Designing a minibinder against adenosylmethionine decarboxylase

The target is adenosylmethionine decarboxylase from Pseudomonadota, an enzyme that supplies a building block for polyamine synthesis. The site is a stretch of beta strands and the loops beside them, and the binder is a helical protein of 87 residues.

Target sequence, possibly one domain of the enzyme: MTERLPPIVPPGQHLLIDFWGARHLTDLSRIEKALREAAEACGATILKLMLHGFGEGAGITGVAILAESHISIHTWPELDYAALDIFMCGACDPQKALPCLRAHFEPSTESIISHRRGGTSAQAIK

Starting binder sequence: SSSEVRERKEIRRARFERMIKFLAFLAEVLEDADEDEEEIIIDVFEHLADDEEAMFEEMKDDFSPEQIAEFRREMQKLRDLLEEKRS

Here is the predicted structure of the unmutated complex.
């Protein structure tokens, strides 16, 4: 066995979040606040926040770029659906963001998948 | 149930359409991004692109060949841009 080949240590934890029956999905200001509070709950500092609306009353995509982490959200108000993606490196726990995200979007049901990432592309997920 | 199956197809279709628009938006941001932003945007894009390719294989029956070809063209443009930025 080779001494130089330690086991692949996951660089972080990835949460894939689906919110159904969600509310406030066209409110840029509220979505920005939700992303900032989510990062704060995880102890992360936002380096840049990007929000993009796809038209009046249409959905929004937001990405918060953090030091060694990121949070993304995609909303489909026509489906009452939001998909969030939280990746946190190191000792950060992305699950700490869940209470505030639930409070902001008020989903009727949710699905959360937790995934460890080995520091490579996610190409082999499936 | 058939109602649950129809809802899942509608969600998958809507996610596909939004992802095409979001990938186009990422390409625009990446063209003007500084070096610090580039690395983060590329990482986010690679995660999304892997997920999108897997989703397209599961959803290809829901879309026309023209729509699938359009997605593959947009994805390839973004991958080419990523390779250019990395070199």
């Amino acid at each position: 066995m080779t001494e130089r080949l330690p086991p692949i240590v996951p660089p972080g934890q990835h949460l894939l979040i689906d919110f159904w029956g969600a509310r406030h999905l066209t409110d840029l200001s509220r979505i920005e606040k939700a992303l900032r509070e989510a990062a704060e709950a995880c102890g992360a500092t936002i380096l840049k926040l990007m929000l993009h609306g796809f038209g009046e009353g249409a959905g929004i995509t937001g990405v918060a770029i953090l030091a060694e982490s990121h949070i993304s959200i995609h909303t489909w108000p026509e489906l009452d659906y939001a998909a969030l993606d939280i990746f946190m490196c190191g000792a950060c726990d992305p699950q700490k963001a869940l209470p505030c995200l639930r409070a902001h979007f008020e989903p009727s049901t949710e699905s959360i998948i937790s995934h460890r990432r080995g520091g490579t592309s996610a190409q082999a997920i499936k | 149930s058939s109602s649950e199956v129809r809802e899942r197809k509608e969600i998958r279709r809507a996610r596909f359409e939004r992802m095409i628009k979001f990938l186009a938006f990422l390409a625009e941001v990446l063209e003007d991004a500084d070096e610090d932003e580039e690395e983060i945007i590329i990482d986010v894009f690679e995660h999304l692109a892997d997920d999108e390719e897997a989703m397209f294989e599961e959803m290809k029956d829901d879309f026309s060949p023209e729509q699938i070809a359009e997605f593959r063209r947009e994805m390839q443009k973004l991958r080419d841009l990523l390779e250019e930025k990395r070199s």

All structures and binding effects here are computed, so however plausible they look, they remain predictions. Each trial adds mutations to the best design so far, called the reference, and is compared with it. The starting binder is the first reference.

Trial 1. If we introduce V44->E, D50->A and D51->T in helix 2, should we expect the binder to improve? Prediction: no, expect no meaningful change. V44 has no lasting contact, while E44 rests on target I65 and hydrogen bonds to the backbone of target E68. T51 newly meets target H70, and position 50 loses a faint touch on target S121. Binder F45 and H47 also reach target M50 and F87. These extra contacts bring no clear benefit, and the reference stays.

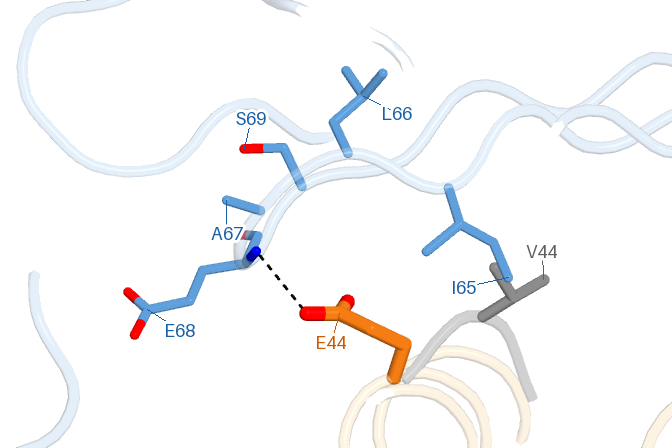
V44->E near target I65 and E68, with the old binder laid onto the new pose; old side chains are gray, new ones orange and target residues blue. Dashes in these pictures mark polar contacts in a single prediction; a bond that most other predictions lack is treated as absent in the text.

Trial 2. Do R18->Q and F25->W, both in helix 1, push predicted affinity up or down? Prediction: down. In the reference, R18 lies against target F54 and W76 and hydrogen bonds to the backbone of target T75, while F25 sits on target H52. The mutant has no reliable placement on the target, so its contacts cannot be read. Either mutation could be responsible, and neither is kept.

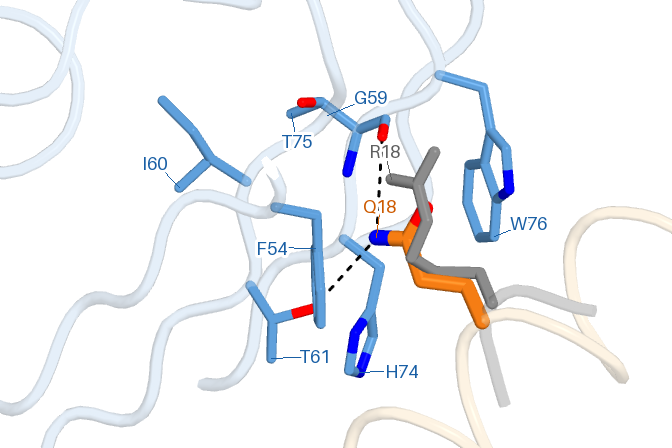
R18->Q with target F54, H74, T75 and W76.

Trial 3. Does pairing E17->R with F25->W in helix 1 raise predicted binding? Prediction: it does, by a lot. Position 17 stays off the target before and after. Where F25 meets only target H52, W25 covers target M50 as well and hydrogen bonds to H52, as tryptophan's broader ring and its NH group allow. The binder shifts: its E10 reaches target L79, R15 hydrogen bonds to target Y81, and R18 to the backbone of target I60. Tryptophan is the likelier cause, though it is not tested alone. Both mutations enter the reference.

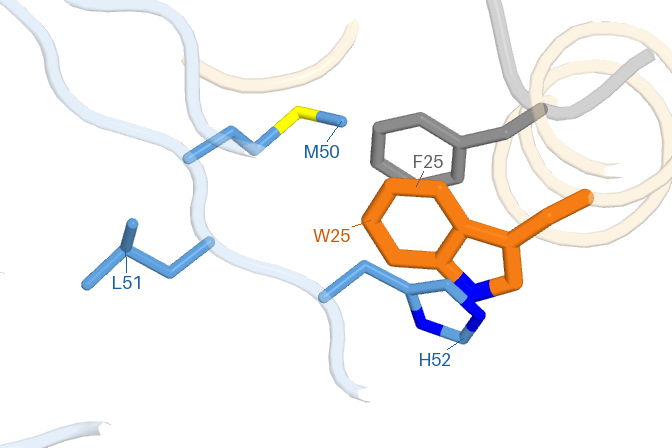
F25->W with target M50, L51 and H52.

Trial 4. In which direction do R8->D and R15->A in helix 1 push predicted binding? Prediction: sharply downward. Position 8 has no stable contact in either form. R15, however, forms a salt bridge with target D18, leans on target W76, and hydrogen bonds to target Y81 and the backbone of target K126. Alanine keeps only the W76 contact. The binder moves, gaining a salt bridge from its R18 to target E78 but losing contacts at its own positions 10, 14 and 18. A methyl group is probably too small for position 15, although D8 may contribute. Both are dropped.

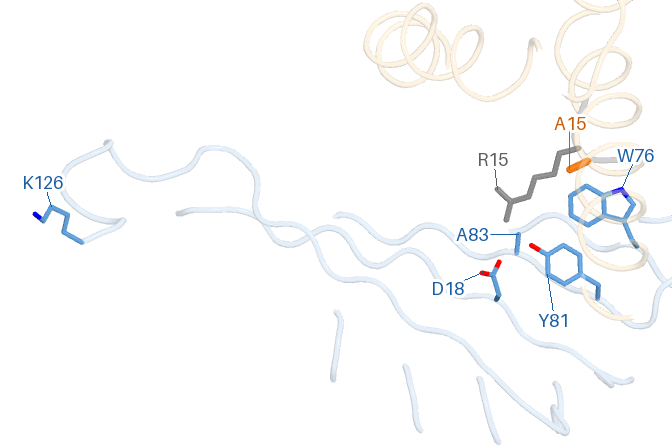
R15->A with target D18, W76, Y81 and K126.

Trial 5. Does M19->Y in helix 1 reduce the binder's predicted affinity? Prediction: no, it raises it. M19 rests on target I125, whereas tyrosine only grazes target H74, so the local contacts do not explain the gain. The pose changes, bringing binder W25 onto target L51 and T61, and binder I41 onto target K48. In exchange, binder E37 and I40 leave target M50, and binder R18 loses a hydrogen bond to target T61. The ring may help by reseating the binder. Y19 is carried forward.

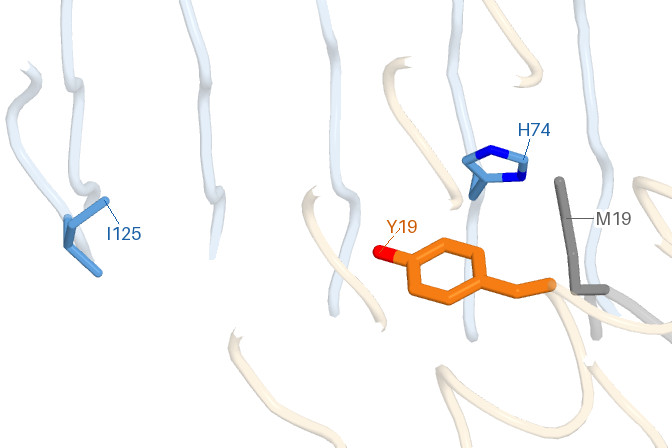
M19->Y with target H74 and I125.

Trial 6. If we introduce R18->Q alone, should we expect the binder to improve? Prediction: no, expect a steep decline. R18 lies along target F54, H74 and W76 and hydrogen bonds to the backbone of target I60 and T75. With glutamine, no dependable pose emerges. In this setting the binder appears to rely on arginine, whose length and flat, charged tip suit aromatic rings and backbone carbonyls. The reference is unchanged.

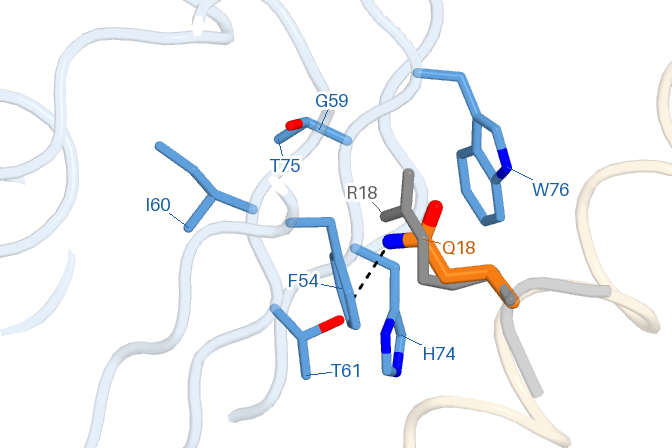
R18->Q with target F54, I60, H74, T75 and W76.

Trial 7. Do R15->I and R18->Q in helix 1, together with I40->L in helix 2, move predicted affinity up or down? Prediction: up. I15 gives up arginine's hydrogen bond to target Y81 but still presses on target W76 and Y81, and adds target L79. Q18 loses target H74 yet keeps F54, W76 and both backbone hydrogen bonds. L40 settles on target L47, which I40 only brushes, and binder Y19 reaches target W76. Glutamine can therefore serve at position 18 in the right company, perhaps because better hydrophobic packing holds it in place. The credit cannot be divided, and all three join the reference.

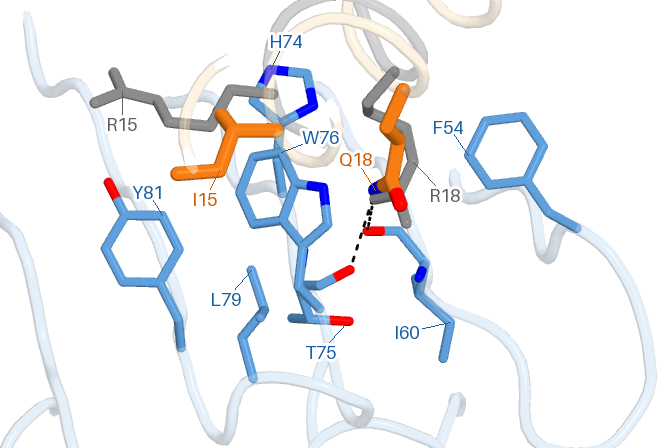
R18->Q and R15->I with target F54, I60, T75, W76, L79 and Y81.

Trial 8. Does A14->I in helix 1 raise predicted binding? Prediction: it does. Alanine hardly reaches target W76, while isoleucine lies against the loop residues E78 and L79 of the target. Binder W25 also picks up target G62. The larger nonpolar side chain probably fills space beside the loop, extending the hydrophobic patch around binder I15. I14 is kept.

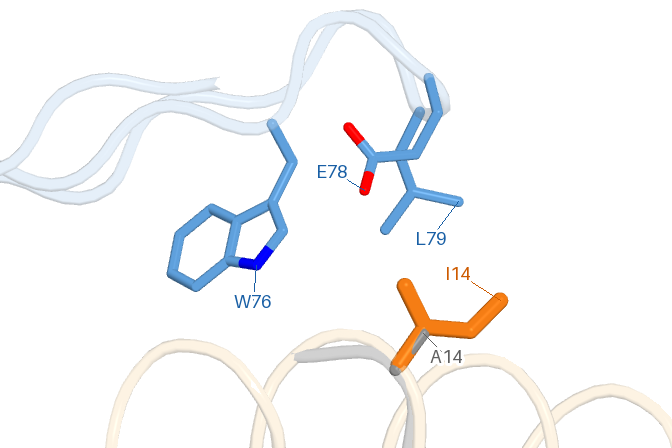
A14->I with target W76, E78 and L79.

Trial 9. Which way do V29->L in helix 1 and E70->A in helix 3 push predicted binding? Prediction: nowhere; it stays put. Leucine's extra reach turns a glancing contact with target M50 into proper packing, and binder I15 gains a backbone hydrogen bond to target W76. Position 70 remains off the interface. With no clear net gain, neither mutation is retained.

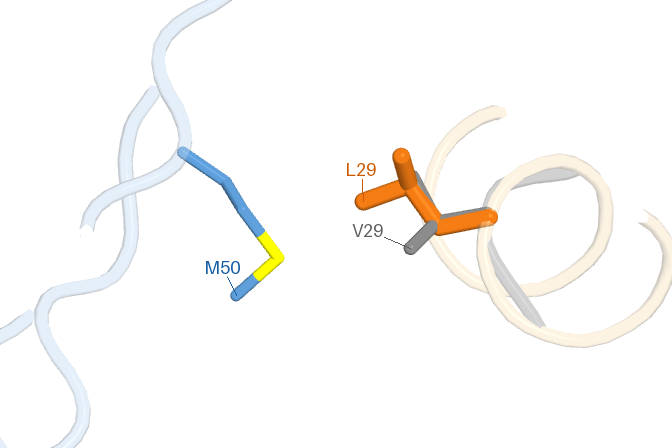
V29->L with target M50.

Trial 10. Does W25->T in helix 1 reduce the binder's predicted affinity? Prediction: yes, it reduces it greatly. W25 spreads across target M50, L51, H52, T61 and G62, and the threonine mutant finds no convincing pose. A small, polar side chain cannot cover that much of the strands, which suggests that the large ring anchors the binder. W25 stays.

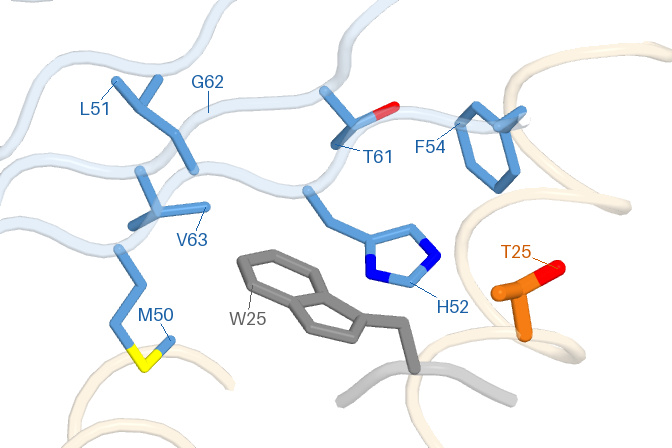
W25->T with target M50, L51, H52, T61 and G62.

Trial 11. If we introduce I41->F in helix 2, should we expect the binder to improve? Prediction: no, expect much the same binding. Phenylalanine keeps isoleucine's contacts with target K48 and I65 and adds target M50. There seems to be room for a ring here but little reward for it, so the reference keeps I41.

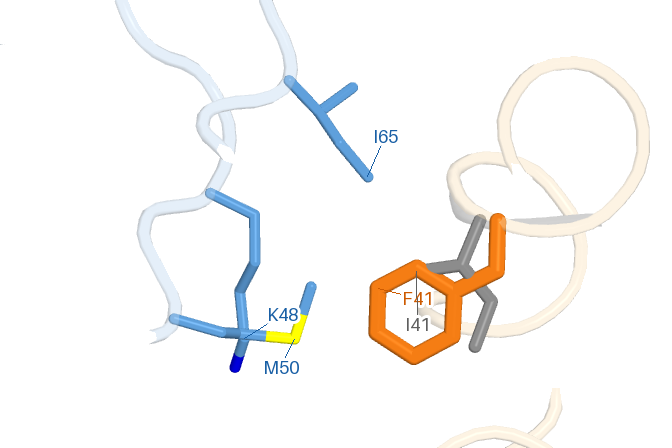
I41->F with target K48, M50 and I65.

Trial 12. Does D36->E in helix 2 push predicted affinity up or down? Prediction: neither direction, it seems. The mutation lengthens the side chain by one carbon and preserves its charge, and neither version holds a contact with the target. The reference stands.

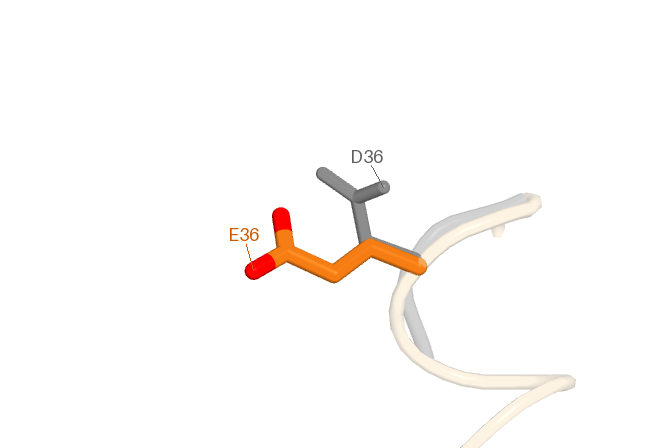
D36->E, with no target residue near enough to draw.

Trial 13. Does D61->P in helix 2 raise predicted binding? Prediction: it doesn't; binding is flat. Proline can disrupt a helix, but this position is away from the target before and after, and any local distortion apparently spares the interface. The mutation is left out.

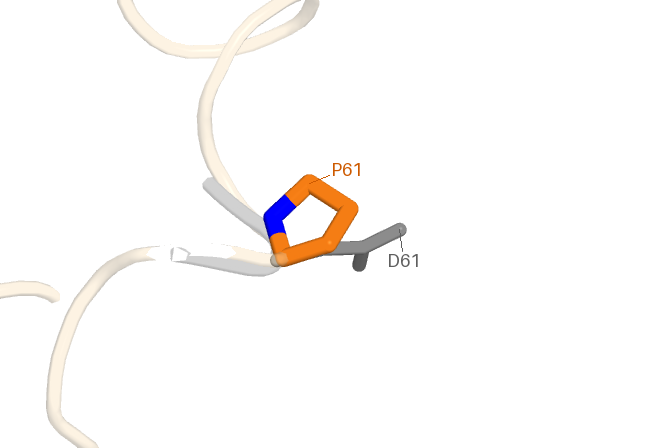
D61->P, with no target residue in range.

Trial 14. In which direction do F22->T in helix 1, plus I41->L and D50->N in helix 2, push predicted binding? Prediction: it holds about level. F22 covers target T61, V63 and H74; threonine loses V63, keeps H74 and hydrogen bonds to T61. L41 trades target I65 for M50 while keeping K48, and position 50 stays out of contact. Binder I15 and Q18 gain hydrogen bonds to target W76 and T61, while binder W25 loses target G62. New polar contacts may offset the missing ring. The reference remains as it is.

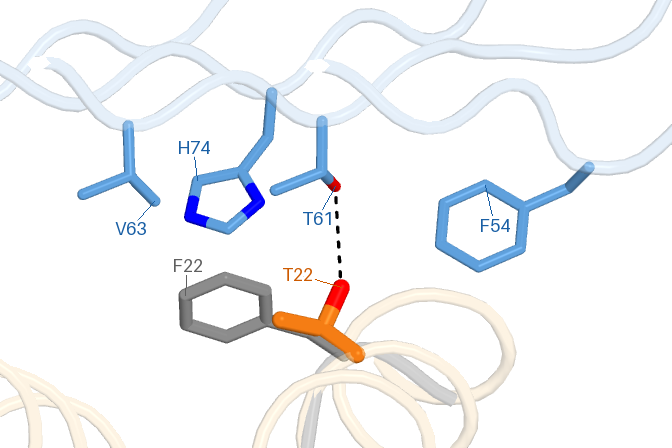
F22->T with target T61, V63 and H74.

Trial 15. Does V29->L on its own reduce the binder's predicted affinity? Prediction: no, it leaves it about as is. Leucine again sits on target M50, which valine only skims. As in trials 9 and 11, more contact with this methionine brings no evident benefit, perhaps because binder W25 and F45 already cover it. V29 stays.

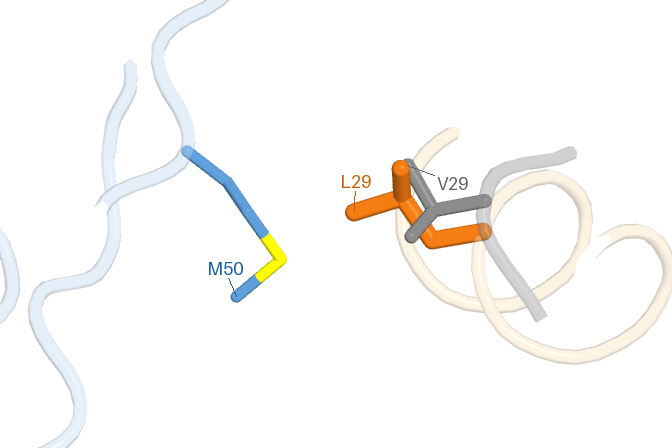
V29->L with target M50.

Trial 16. If we introduce D32->N in helix 1 and H47->A in helix 2, should we expect the binder to improve? Prediction: no, expect no real difference. Position 32 is off the interface either way. Binder H47 lies against target H70 and F87, and alanine retains just a trace of the H70 contact. That loss seems to cost little, suggesting that this patch is secondary. Neither mutation is adopted.

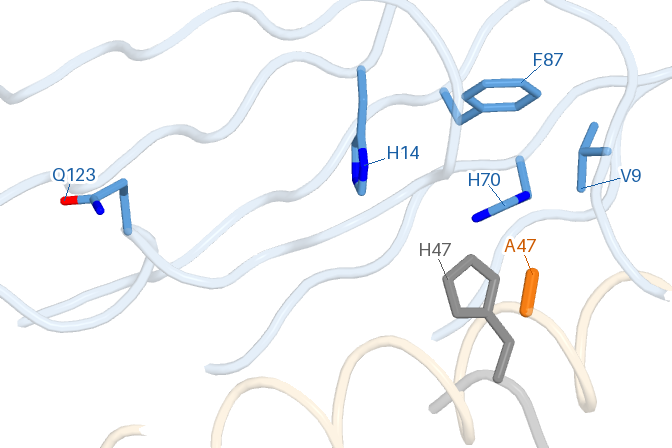
H47->A with target H14, H70 and F87.

Trial 17. Do D34->T in a loop, with I41->F and I42->L in helix 2, move predicted affinity up or down? Prediction: neither, apparently. Positions 34 and 42 make no lasting contact before or after. F41 again adds target M50 to the K48 and I65 contacts of isoleucine, matching trial 11 in both packing and outcome. The reference holds.

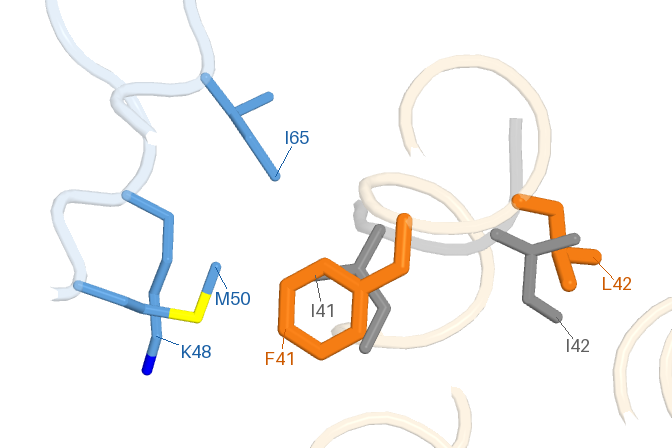
I41->F and I42->L with target K48, M50 and I65.

Trial 18. Do K21->L and W25->F in helix 1, with H47->I in helix 2, raise predicted binding? Prediction: they don't; they lower it severely. In the reference, K21 rests on target F54, W25 spans the strands around target H52, and H47 meets target H70 and F87. The mutant cannot be placed with confidence. Shrinking the ring at 25 is a plausible cause, given trials 3 and 10. But the starting binder docks with phenylalanine there, and the other two mutations may share the blame. All three are discarded.

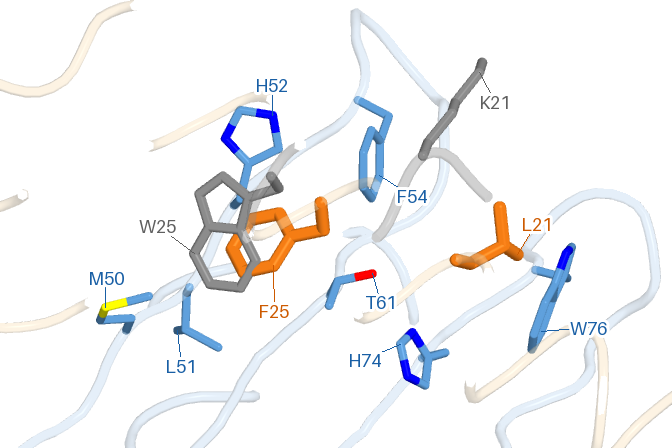
W25->F and K21->L with target M50, H52, F54 and T61.

The best design overall comes from trial 8 and carries A14->I, R15->I, E17->R, R18->Q, M19->Y, F25->W and I40->L. It is predicted to bind far better than the starting binder, with a confidently modelled interface.

Final binder sequence: SSSEVRERKEIRRIIFRQYIKFLAWLAEVLEDADEDEEELIIDVFEHLADDEEAMFEEMKDDFSPEQIAEFRREMQKLRDLLEEKRS

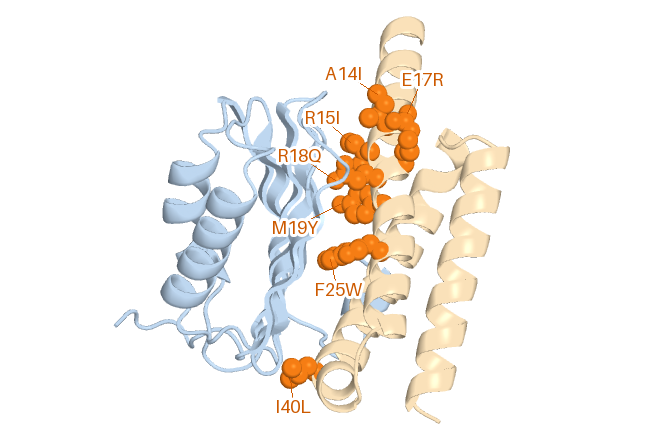
The whole final complex, with the target pale blue, the binder pale orange and side chains that differ from the start as orange spheres.

What does this target want from a binder? The predictions favor an interface carried by helix 1, with tryptophan at position 25 across target M50, L51, H52, T61 and G62. They favor substantial nonpolar side chains at binder positions 14 and 15, here isoleucines, against the target patch of W76, E78, L79 and Y81, and tyrosine at 19 beside target H74 and W76. Binder position 18 suits a long hydrogen bond donor that reaches the backbone of target I60 and T75. Arginine does this, while glutamine succeeds only alongside I15 and L40.

Helix 2 adds nonpolar contacts with target L47 and I65 and a salt bridge from binder E37 to target K48, and it appears more tolerant of change, as does binder position 22. The predictions argue against shrinking binder W25, cutting position 15 down to alanine, or introducing Q18 alone. They show no clear reward for extra packing on target M50 or for mutations confined to positions away from the interface.